The starting design is an antibody Fv modelled against anthranilate phosphoribosyltransferase from an unclassified Shewanella, possibly a single domain of that enzyme. It sits on a largely helical surface, using CDR-H2 and CDR-H3 of the heavy chain (HC) and CDR-L1 and CDR-L3 of the light chain (LC). All structures and binding effects described here are computed predictions, not laboratory measurements.

Target sequence: MTELILDGMTINERLFTLGLMEKFDCAIREHDREVAVSLLVKAKLTEAQASETVAVIFQNSEKYGF

Starting design: VH: QVQLQESGPGLVKPSETLSLTCTVSGGSISSRDYAWGWIRQPPGKGLEWIGSILYNGRTYYNPSLKSRVTISVDTSKNQFSLKMNSMTAADTAVYYCARQYLEYVGEDLLLPFSYLDYWGQGTLVTVSS VL: QSALTQPPSVSGAPGQRVAISCTGSSADIFARRNVHWYQQLPRTAPKLLIYGNSERPSGVPDRFSGSQSGTSASLVITGLQPEDEADYFCQSLIVYRNITVFGTGTKVTVL

The predicted pose of the binder on its target:
Amino acid sequence: MTELILDGMTINERLFTLGLMEKFDCAIREHDREVAVSLLVKAKLTEAQASETVAVIFQNSEKYGF
Amino acid sequence: QVQLQESGPGLVKPSETLSLTCTVSGGSISSRDYAWGWIRQPPGKGLEWIGSILYNGRTYYNPSLKSRVTISVDTSKNQFSLKMNSMTAADTAVYYCARQYLEYVGEDLLLPFSYLDYWGQGTLVTVSS
Amino acid sequence: QSALTQPPSVSGAPGQRVAISCTGSSADIFARRNVHWYQQLPRTAPKLLIYGNSERPSGVPDRFSGSQSGTSASLVITGLQPEDEADYFCQSLIVYRNITVFGTGTKVTVL
């Protein structure tokens, strides 16, 4: 059930569905890489994918709305 | 240069189904960088997004229209289509197709940008008894 | 349905500055997103004017500029010219559902 809900969703859709969006935004704005990565792993990214995503956001924060 | 062209009937009877096709030239409809959207504009009024289809067949629809809209793609003809059931006079509008640019982060779709960079010229659809 | 609110009309003389606001109804609507702007000349299709809040596509004059702060975005036209008389629409994305939302539209009149 949980896996079917997230399948095919974007990262933003997953974070919203899991109620993690505010926590993720806060972690990014505070530059808390460890927490941001852990939240993406809860959203079913691998640790490698989560680390890459957070790194890209930190390099381009204005582009992604942070 | 990418170009989009709408085609279909200009007149639809009430309660019938609108069927429009958008032909894409100068670029591939199968690119993962783009979604393909339908937008309408009643005469003298604003723009209303109807829905979009991604390269993988996933669709997103305006919630107010979702129950009567189907968007599909025909990659062999480089076309995408709109089907809208149960047409009424309120559905009289110019219908546009457009290419919607998408932004990825890694292999996942983050969608921080989603803008419509190429538009068709539009086709007027009148719903008249 | 969610909408982005714009003033119905603004006007200015040639050479003047006009500004068009685009306001979302809540922070959730504007969270993590960029605002885009379209120009629609009379009886023509909309054309992308500004993307990513402030970026100009090739061919768009630098007298068009955009910005975004909080729940509001702005399009500014300096050095207003007669050919700028058009309808202008903002657009954004509700990122949690991938829903495209247009603003209500603003008619710019050149006096």
């Amino acid at each position: 059930m949980t896996e079917l809900i997230l399948d095919g969703m974007t990262i933003n859709e997953r974070l919203f569905t899991l109620g993690l969006m505010e926590k993720f935004d806060c972690a990014i704005r505070e530059h808390d890489r460890e927490v941001a990565v852990s939240l993406l792993v809860k959203a079913k990214l691998t640790e490698a994918q989560a680390s890459e995503t957070v790194a890209v956001i930190f390099q381009n924060s204005e582009k992604y709305g942070f | 240069q990418v170009q989009l062209q709408e085609s279909g009937p200009g007149l639809v009877k009430p309660s019938e189904t609108l069927s429009l096709t958008c032909t894409v030239s100068g670029g591939s409809i199968s690119s993962r960088d783009y979604a393909w959207g339908w937008i309408r504009q009643p005469p003298g009024k604003g723009l209303e997004w109807i829905g979009s289809i991604l390269y993988n067949g996933r669709t997103y629809y305006n919630p107010s229209l979702k129950s009567r809209v189907t968007i599909s793609v025909d990659t062999s003809k480089n076309q995408f289509s709109l089907k809208m059931n149960s047409m009424t006079a309120a559905d009289t509008a110019v219908y546009y197709c457009a290419r919607q640019y998408l932004e990825y982060v890694g292999e996942d779709l983050l969608l921080p940008f989603s803008y419509l960079d190429y538009w068709g010229q539009g086709t007027l659809v009148t719903v008249s008894s | 349905q969610s909408a982005l609110t714009q003033p119905p009309s603004v006007s200015g003389a040639p050479g003047q500055r006009v500004a068009i606001s685009c306001t979302g109804s809540s922070a959730d609507i504007f969270a993590r997103r960029n605002v885009h702007w379209y120009q629609q000349l009379p009886r023509t299709a909309p054309k992308l004017l500004i993307y990513g809040n402030s970026e100009r596509p090739s061919g768009v004059p630098d007298r068009f500029s955009g910005s975004q702060s909080g729940t509001s975005a702005s399009l500014v036209i300096t050095g207003l010219q007669p050919e700028d008389e058009a309808d202008y629409f903002c657009q954004s994305l509700i990122v949690y559902r991938n829903i495209t939302v247009f603003g209500t539209g603003t008619k710019v009149t050149v006096l």

Numbering is sequential along each chain, and residues without an HC or LC label belong to the target. HC Arg58, HC Tyr60 and LC Asn98 converge on Glu13, while LC Arg32 pairs with Asp25 and HC Glu103 with Lys63. Alongside these polar contacts, HC Val105 rests against Thr53 and Val56, and LC Tyr96 against Phe16. This design is the initial running best.

The first variant combines HC Leu109→Met with LC Arg32→His. The leucine only grazes Ile11, whereas the arginine forms a salt bridge with Asp25, hydrogen-bonds to Asn12 and lies against Phe66. The variant is predicted to bind more weakly. No reliable pose emerges, so its contacts are unknown. Histidine is shorter and mostly uncharged, and probably cannot do the arginine's work, though the methionine may also matter.

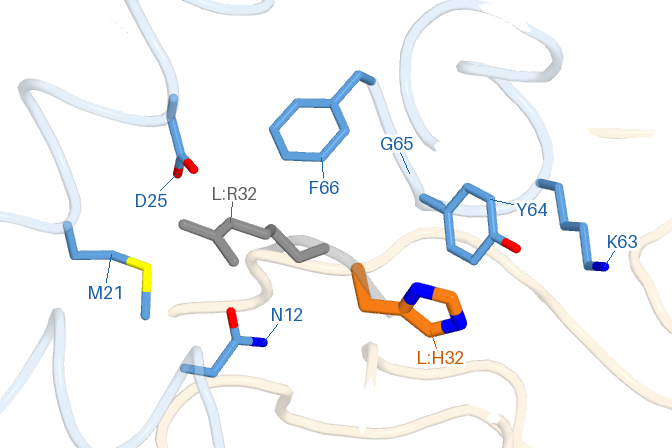
LC Arg32→His is shown with the old side chain in gray, the new one in orange and target residues, including Asn12, Asp25 and Phe66, in blue. Throughout, dashed lines are the polar contacts of just the one model drawn; a bond that most other predictions lack is treated as absent in the text.

LC Arg32→Glu comes next, with LC Val95→Leu. Both original residues touch Asn12, and the arginine also holds Asp25. The modelled interaction gets weaker, and the binder's placement is uncertain. A glutamate facing Asp25 would turn attraction into repulsion, a plausible cause that cannot be separated from the leucine's added bulk.

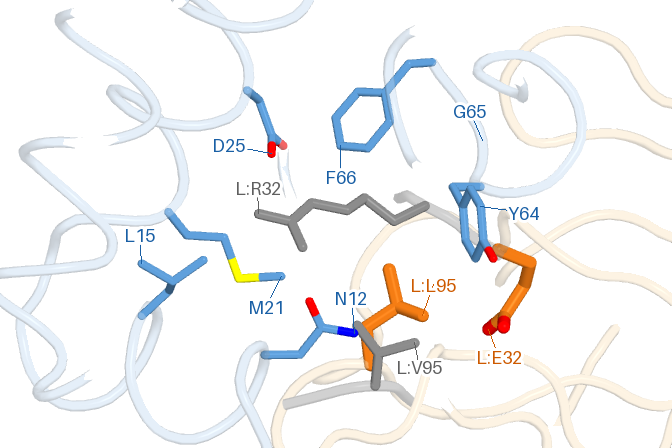
LC Arg32→Glu and LC Val95→Leu are overlaid on the earlier design's pose near Asn12, Met21 and Asp25.

Another variant pairs LC Arg32→Asn with LC Arg97→Pro, replacing the partner of Asp25 and a second arginine that just brushes Glu13. The result is a predicted loss, without a dependable structure. Asparagine can hydrogen-bond but lacks arginine's reach and charge, and proline may distort CDR-L3.

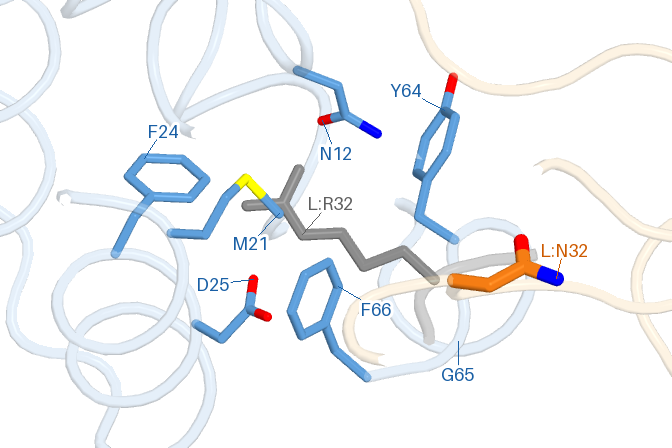
LC Arg32→Asn appears with Asn12, Asp25 and Phe66.

HC Arg58→Pro and LC Tyr96→Asn alter both chains. The arginine forms a salt bridge with Glu13 and a hydrogen bond to the Gly8 backbone, while the tyrosine leans on Phe16. Predicted binding weakens, and the model settles on no convincing arrangement. Proline cannot supply either polar interaction, and asparagine offers Phe16 much less surface than a ring, so either could be responsible.

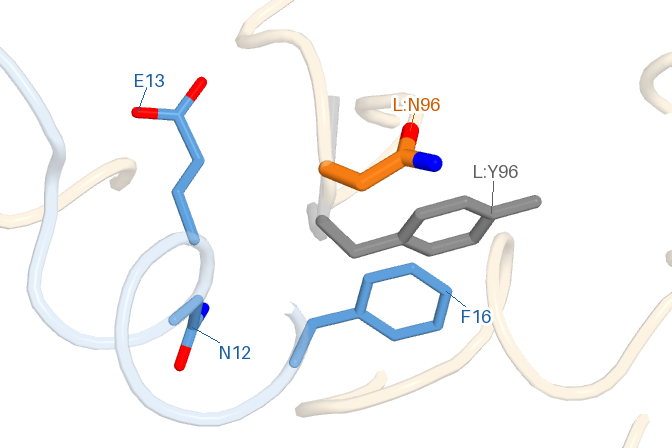
LC Tyr96→Asn is drawn beside Asn12, Glu13 and Phe16.

A triple replacement follows: HC Arg58→Ser, HC Phe113→Glu and LC Arg32→Asn. The arginines pair with Glu13 and Asp25, and the phenylalanine lies against Lys63. This variant is expected to bind more weakly, and it yields no trustworthy pose. Removing two positive charges while adding a negative one probably suits these acidic target residues poorly.

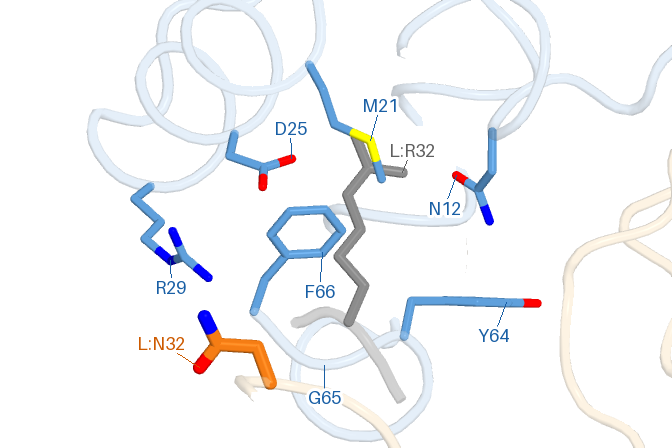
LC Arg32→Asn is superimposed on the earlier design's pose near Asn12, Asp25, Arg29 and Phe66.

HC Arg58→Asn with HC Tyr60→Lys changes two partners of Glu13, one providing a salt bridge and the other a hydrogen bond. A predicted loss follows, with the geometry unresolved. The lysine keeps a positive charge in CDR-H2, which suggests that charge alone is insufficient and that its placement matters.

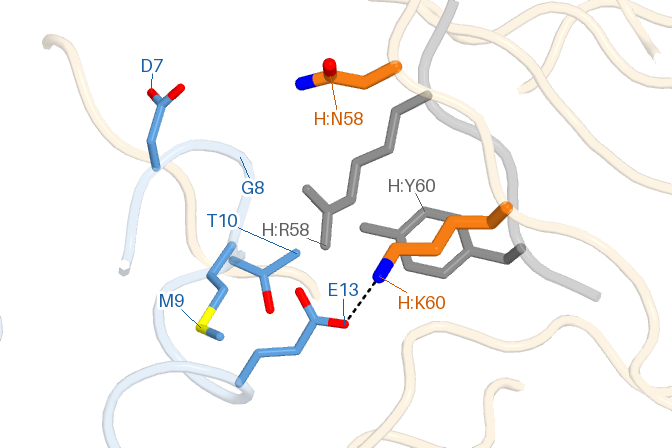
HC Arg58→Asn and HC Tyr60→Lys are shown with Gly8, Thr10 and Glu13.

The same partners of Glu13 are changed by HC Arg58→Glu and HC Tyr60→Trp. The modelled interaction again gets weaker, and no contacts can be assigned with confidence. The new glutamate would likely repel Glu13, while tryptophan adds bulk and lacks the tyrosine hydroxyl.

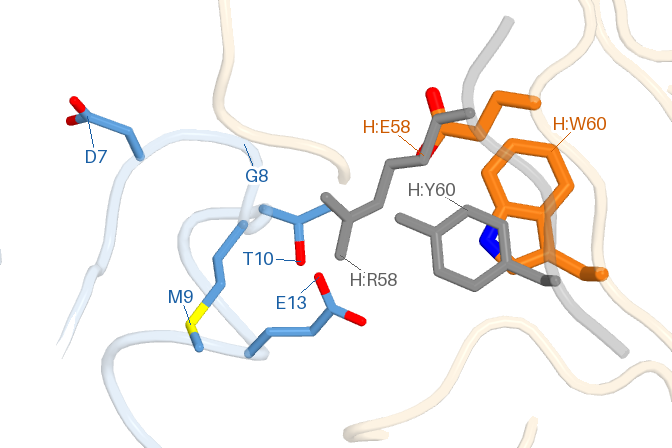
HC Arg58→Glu and HC Tyr60→Trp appear near Gly8, Met9 and Glu13.

HC Leu109→Asn and LC Tyr96→His replace a residue in marginal contact with Ile11 and the ring beside Phe16. Predicted binding is about the same, so neither is kept. The asparagine sits against Ile11 and Leu45, and the histidine touches Met21 as well as Phe16. A smaller ring appears acceptable here, but the extra contacts bring no evident benefit.

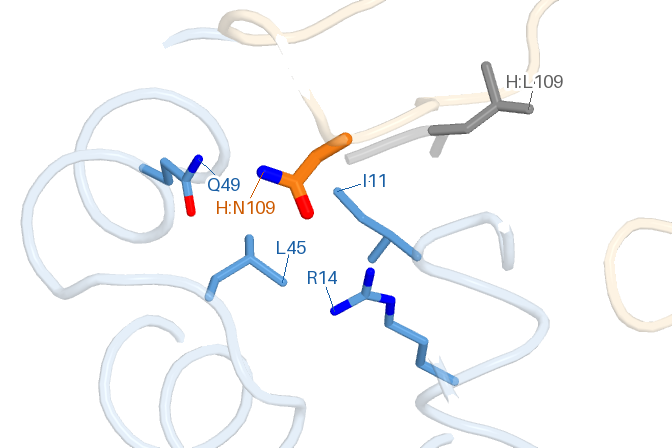
HC Leu109→Asn is shown near Ile11, Arg14 and Leu45, with the old binder overlaid on the new pose.

The next variant makes HC Glu107→Gln, at a position with no consistent target contact, and LC Tyr96→Trp, opposite Phe16. The modelled interaction is essentially unchanged, and the starting design remains the running best. The glutamine finds no stable partner and the tryptophan still meets Phe16, which seems to accept rings of different sizes.

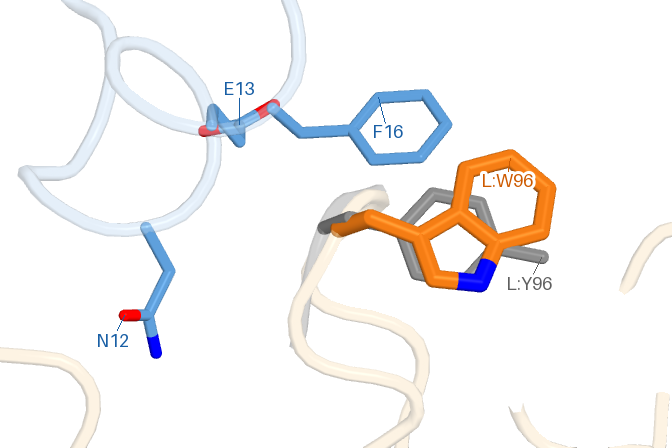
LC Tyr96→Trp is drawn with Asn12, Glu13 and Phe16.

HC Asp108→Glu is combined with LC Arg32→Tyr. The aspartate skims Gln49, and the arginine engages Asn12, Asp25 and Phe66. Predicted binding stays level, and the variant is set aside. The glutamate only brushes Arg14 and Gln49, and the tyrosine has no lasting contact. However, LC Arg33 takes over the Asp25 salt bridge and the Phe66 contact, while LC Phe30 also meets Asp25. This compensation probably explains why losing LC Arg32 is tolerated here.

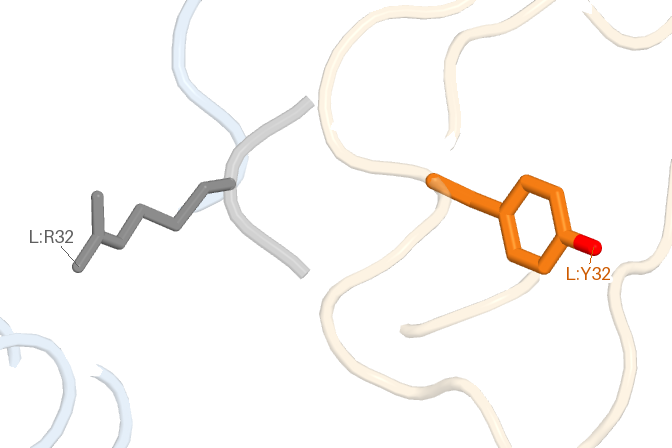
LC Arg32→Tyr is shown with the old binder laid over the new pose and no target residue near enough to draw.

HC Phe113→Met and LC Tyr96→His replace the rings that touch Lys63 and Phe16, respectively. The variant is predicted to bind more tightly and becomes the running best. The histidine spans Phe16 and Met21, while the methionine has no persistent target contact. Histidine makes the same contacts alongside HC Leu109→Asn without a predicted gain, so the methionine or the combination may matter. The contacts alone do not explain the result.

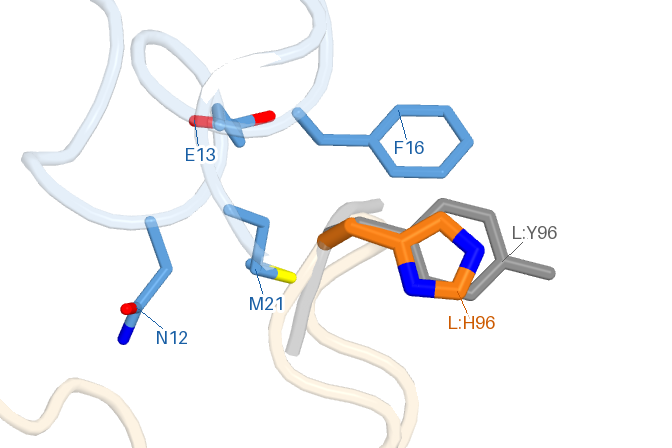
LC Tyr96→His appears beside Asn12, Glu13, Phe16 and Met21.

On this background come HC Arg58→Phe, HC Glu103→Asp and HC Asp108→Glu. In the running best, HC Arg58 engages Gly8 and Glu13, HC Glu103 pairs with Lys63 and hydrogen-bonds to Tyr64, and HC Asp108 now touches Ile11 and forms a salt bridge with Arg14. The outcome is a predicted loss. The phenylalanine merely rests on Gly8, the shorter HC Asp103 keeps both neighbours but loses the hydrogen bond, and HC Glu108 only grazes Gln49. Lost polar interactions are the likely cause, with no single replacement isolated.

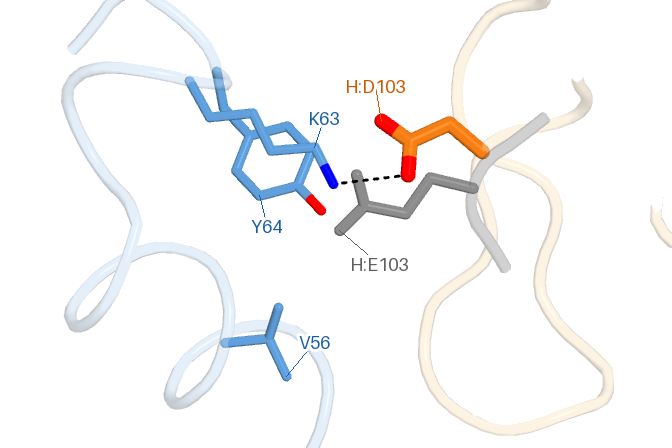
HC Glu103→Asp is shown with Val56, Lys63 and Tyr64.

HC Leu109→Ile and HC Leu110→Pro change adjacent CDR-H3 residues. The first leucine touches Thr10. The second nestles among Ile11, Ile57 and Tyr64 and hydrogen-bonds through its backbone to Asn12. The modelled interaction gets weaker, leaving the running best unchanged. The isoleucine now meets Ile11 and Leu45, while the proline lies on Thr10 and makes a main-chain hydrogen bond with the Ile11 backbone. This rearrangement apparently fails to repay what the leucines provide.

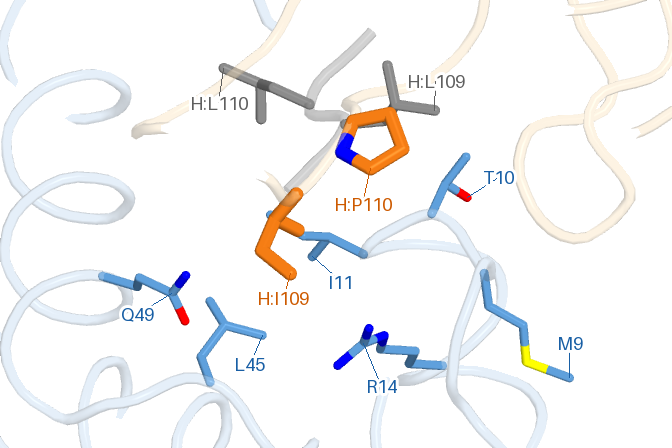
HC Leu109→Ile and HC Leu110→Pro appear near Thr10, Ile11 and Leu45, with the old binder superimposed on the new pose.

The following variant makes HC Leu109→Ile and HC Leu110→Pro together with HC Pro112→Glu. The leucines start with the contacts just described, and HC Pro112 has no regular partner. The result is a large predicted gain, and all three replacements enter the running best. HC Glu112 hydrogen-bonds to Asn12, HC Ile109 fits against Ile11, Arg14 and Leu45, and HC Pro110 again engages Thr10 and the Ile11 backbone. Elsewhere, HC Asn56 bonds to the Gly8 backbone and HC Arg58 reaches Met9, although HC Glu107 comes close to the similarly charged Glu52.

Only HC Pro112→Glu distinguishes this variant from the preceding one, so it accounts for the difference in this setting. It may work both by supplying a bond to Asn12 and by freeing the backbone from a proline's constraint. Its effect without the other two replacements is untested.

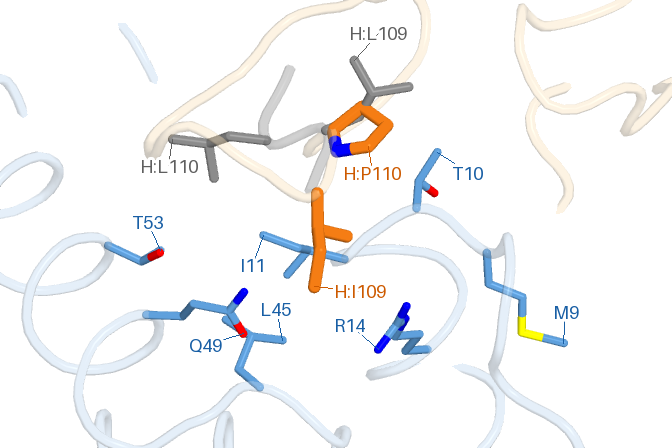
HC Leu109→Ile and HC Leu110→Pro are drawn with Thr10, Ile11, Arg14 and Leu45.

Next are HC Glu103→Leu and LC Val95→Ser. The glutamate now lies against Tyr64 without its earlier salt bridge, and the valine touches Asn12 and Met21. The modelled interaction gets stronger, and both replacements are carried forward. The leucine keeps the Tyr64 contact, the serine stays on Asn12, and LC His96 regains contact with Met21. Leucine plausibly suits an aromatic neighbour better than an unpaired charge does, and the small serine may make room for the histidine, but their contributions cannot be separated.

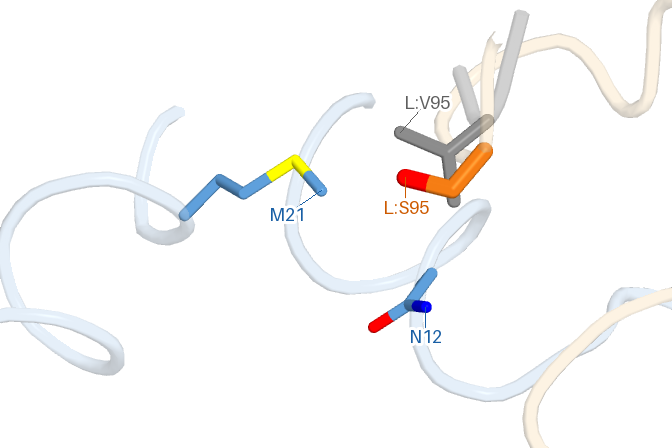
LC Val95→Ser is shown beside Asn12 and Met21.

HC Tyr60→Met, LC Ser95→Ile and LC Asn98→Asp are then tried together. The tyrosine hydrogen-bonds to Glu13, the serine touches Asn12, and the asparagine now bonds to Thr10. Predicted binding hardly moves, so the running best stands. The methionine lies against Glu13 without a hydrogen bond, the isoleucine has no stable contact, and the aspartate bonds to and rests on Thr10 while bringing its negative charge near Glu13. These contacts do not readily explain why the changes cost so little.

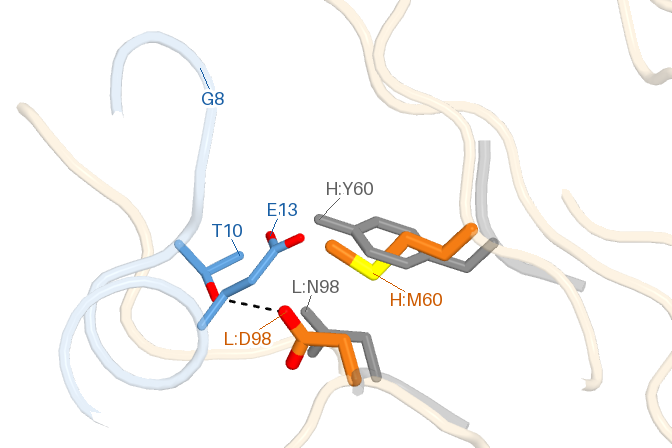
LC Asn98→Asp and HC Tyr60→Met appear with Gly8, Thr10 and Glu13.

HC Pro110→Ser and LC Ser95→Asn replace the proline that engages Thr10 and Ile11 and the serine beside Asn12. This variant is predicted to bind far more weakly and is not kept. HC Ser110 retains the backbone bond with Ile11 but loses Thr10, and LC Asn95 has no consistent partner. Because the preceding variant tolerates losing the contact at LC position 95, suspicion falls on the loss of proline's packing and rigidity, although the asparagine could contribute.

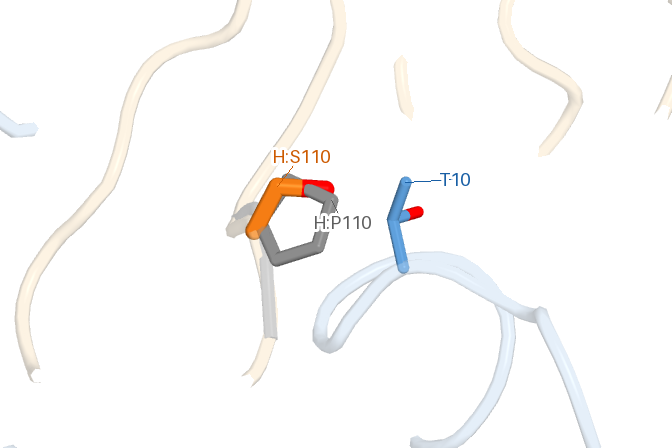
HC Pro110→Ser is drawn next to Thr10.

The overall best design carries HC Glu103→Leu, HC Leu109→Ile, HC Leu110→Pro, HC Pro112→Glu, HC Phe113→Met, LC Val95→Ser and LC Tyr96→His. It is predicted to bind far more tightly than the start, and its interface is modelled with confidence.

Final design: VH: QVQLQESGPGLVKPSETLSLTCTVSGGSISSRDYAWGWIRQPPGKGLEWIGSILYNGRTYYNPSLKSRVTISVDTSKNQFSLKMNSMTAADTAVYYCARQYLLYVGEDIPLEMSYLDYWGQGTLVTVSS VL: QSALTQPPSVSGAPGQRVAISCTGSSADIFARRNVHWYQQLPRTAPKLLIYGNSERPSGVPDRFSGSQSGTSASLVITGLQPEDEADYFCQSLISHRNITVFGTGTKVTVL

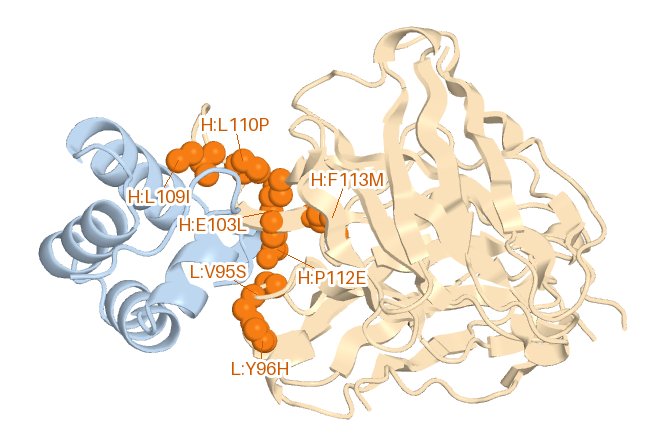
The whole final complex is shown with the target in pale blue, the binder in pale orange and the side chains that differ from the start as orange spheres.

The predictions favor a binder whose CDR-H3 follows the target from Thr10 to Asn12, with HC Pro110 and HC Leu111 making backbone hydrogen bonds and HC Glu112 offering Asn12 a polar partner. Nonpolar side chains surround these bonds: HC Ile109 against Ile11 and Leu45, HC Leu103 against Tyr64, and HC Val105 against Thr53, Val56, Ile57 and Tyr64. HC Ile109, HC Pro110 and HC Glu112 are best kept as a set, since the first two alone give a predicted loss.

The models also favor a long, positive side chain for each of Glu13 and Asp25, supplied by HC Arg58 and by LC Arg32 or a neighbouring arginine. A ring at LC position 96 suits Phe16, and a small residue fits LC position 95, while HC position 60 and LC position 98 appear more forgiving. Although the evidence comes from combined replacements, the predictions argue against removing HC Arg58, leaving Asp25 without a positive partner, putting an acid in place of either arginine, or pairing serine at HC position 110 with asparagine at LC position 95.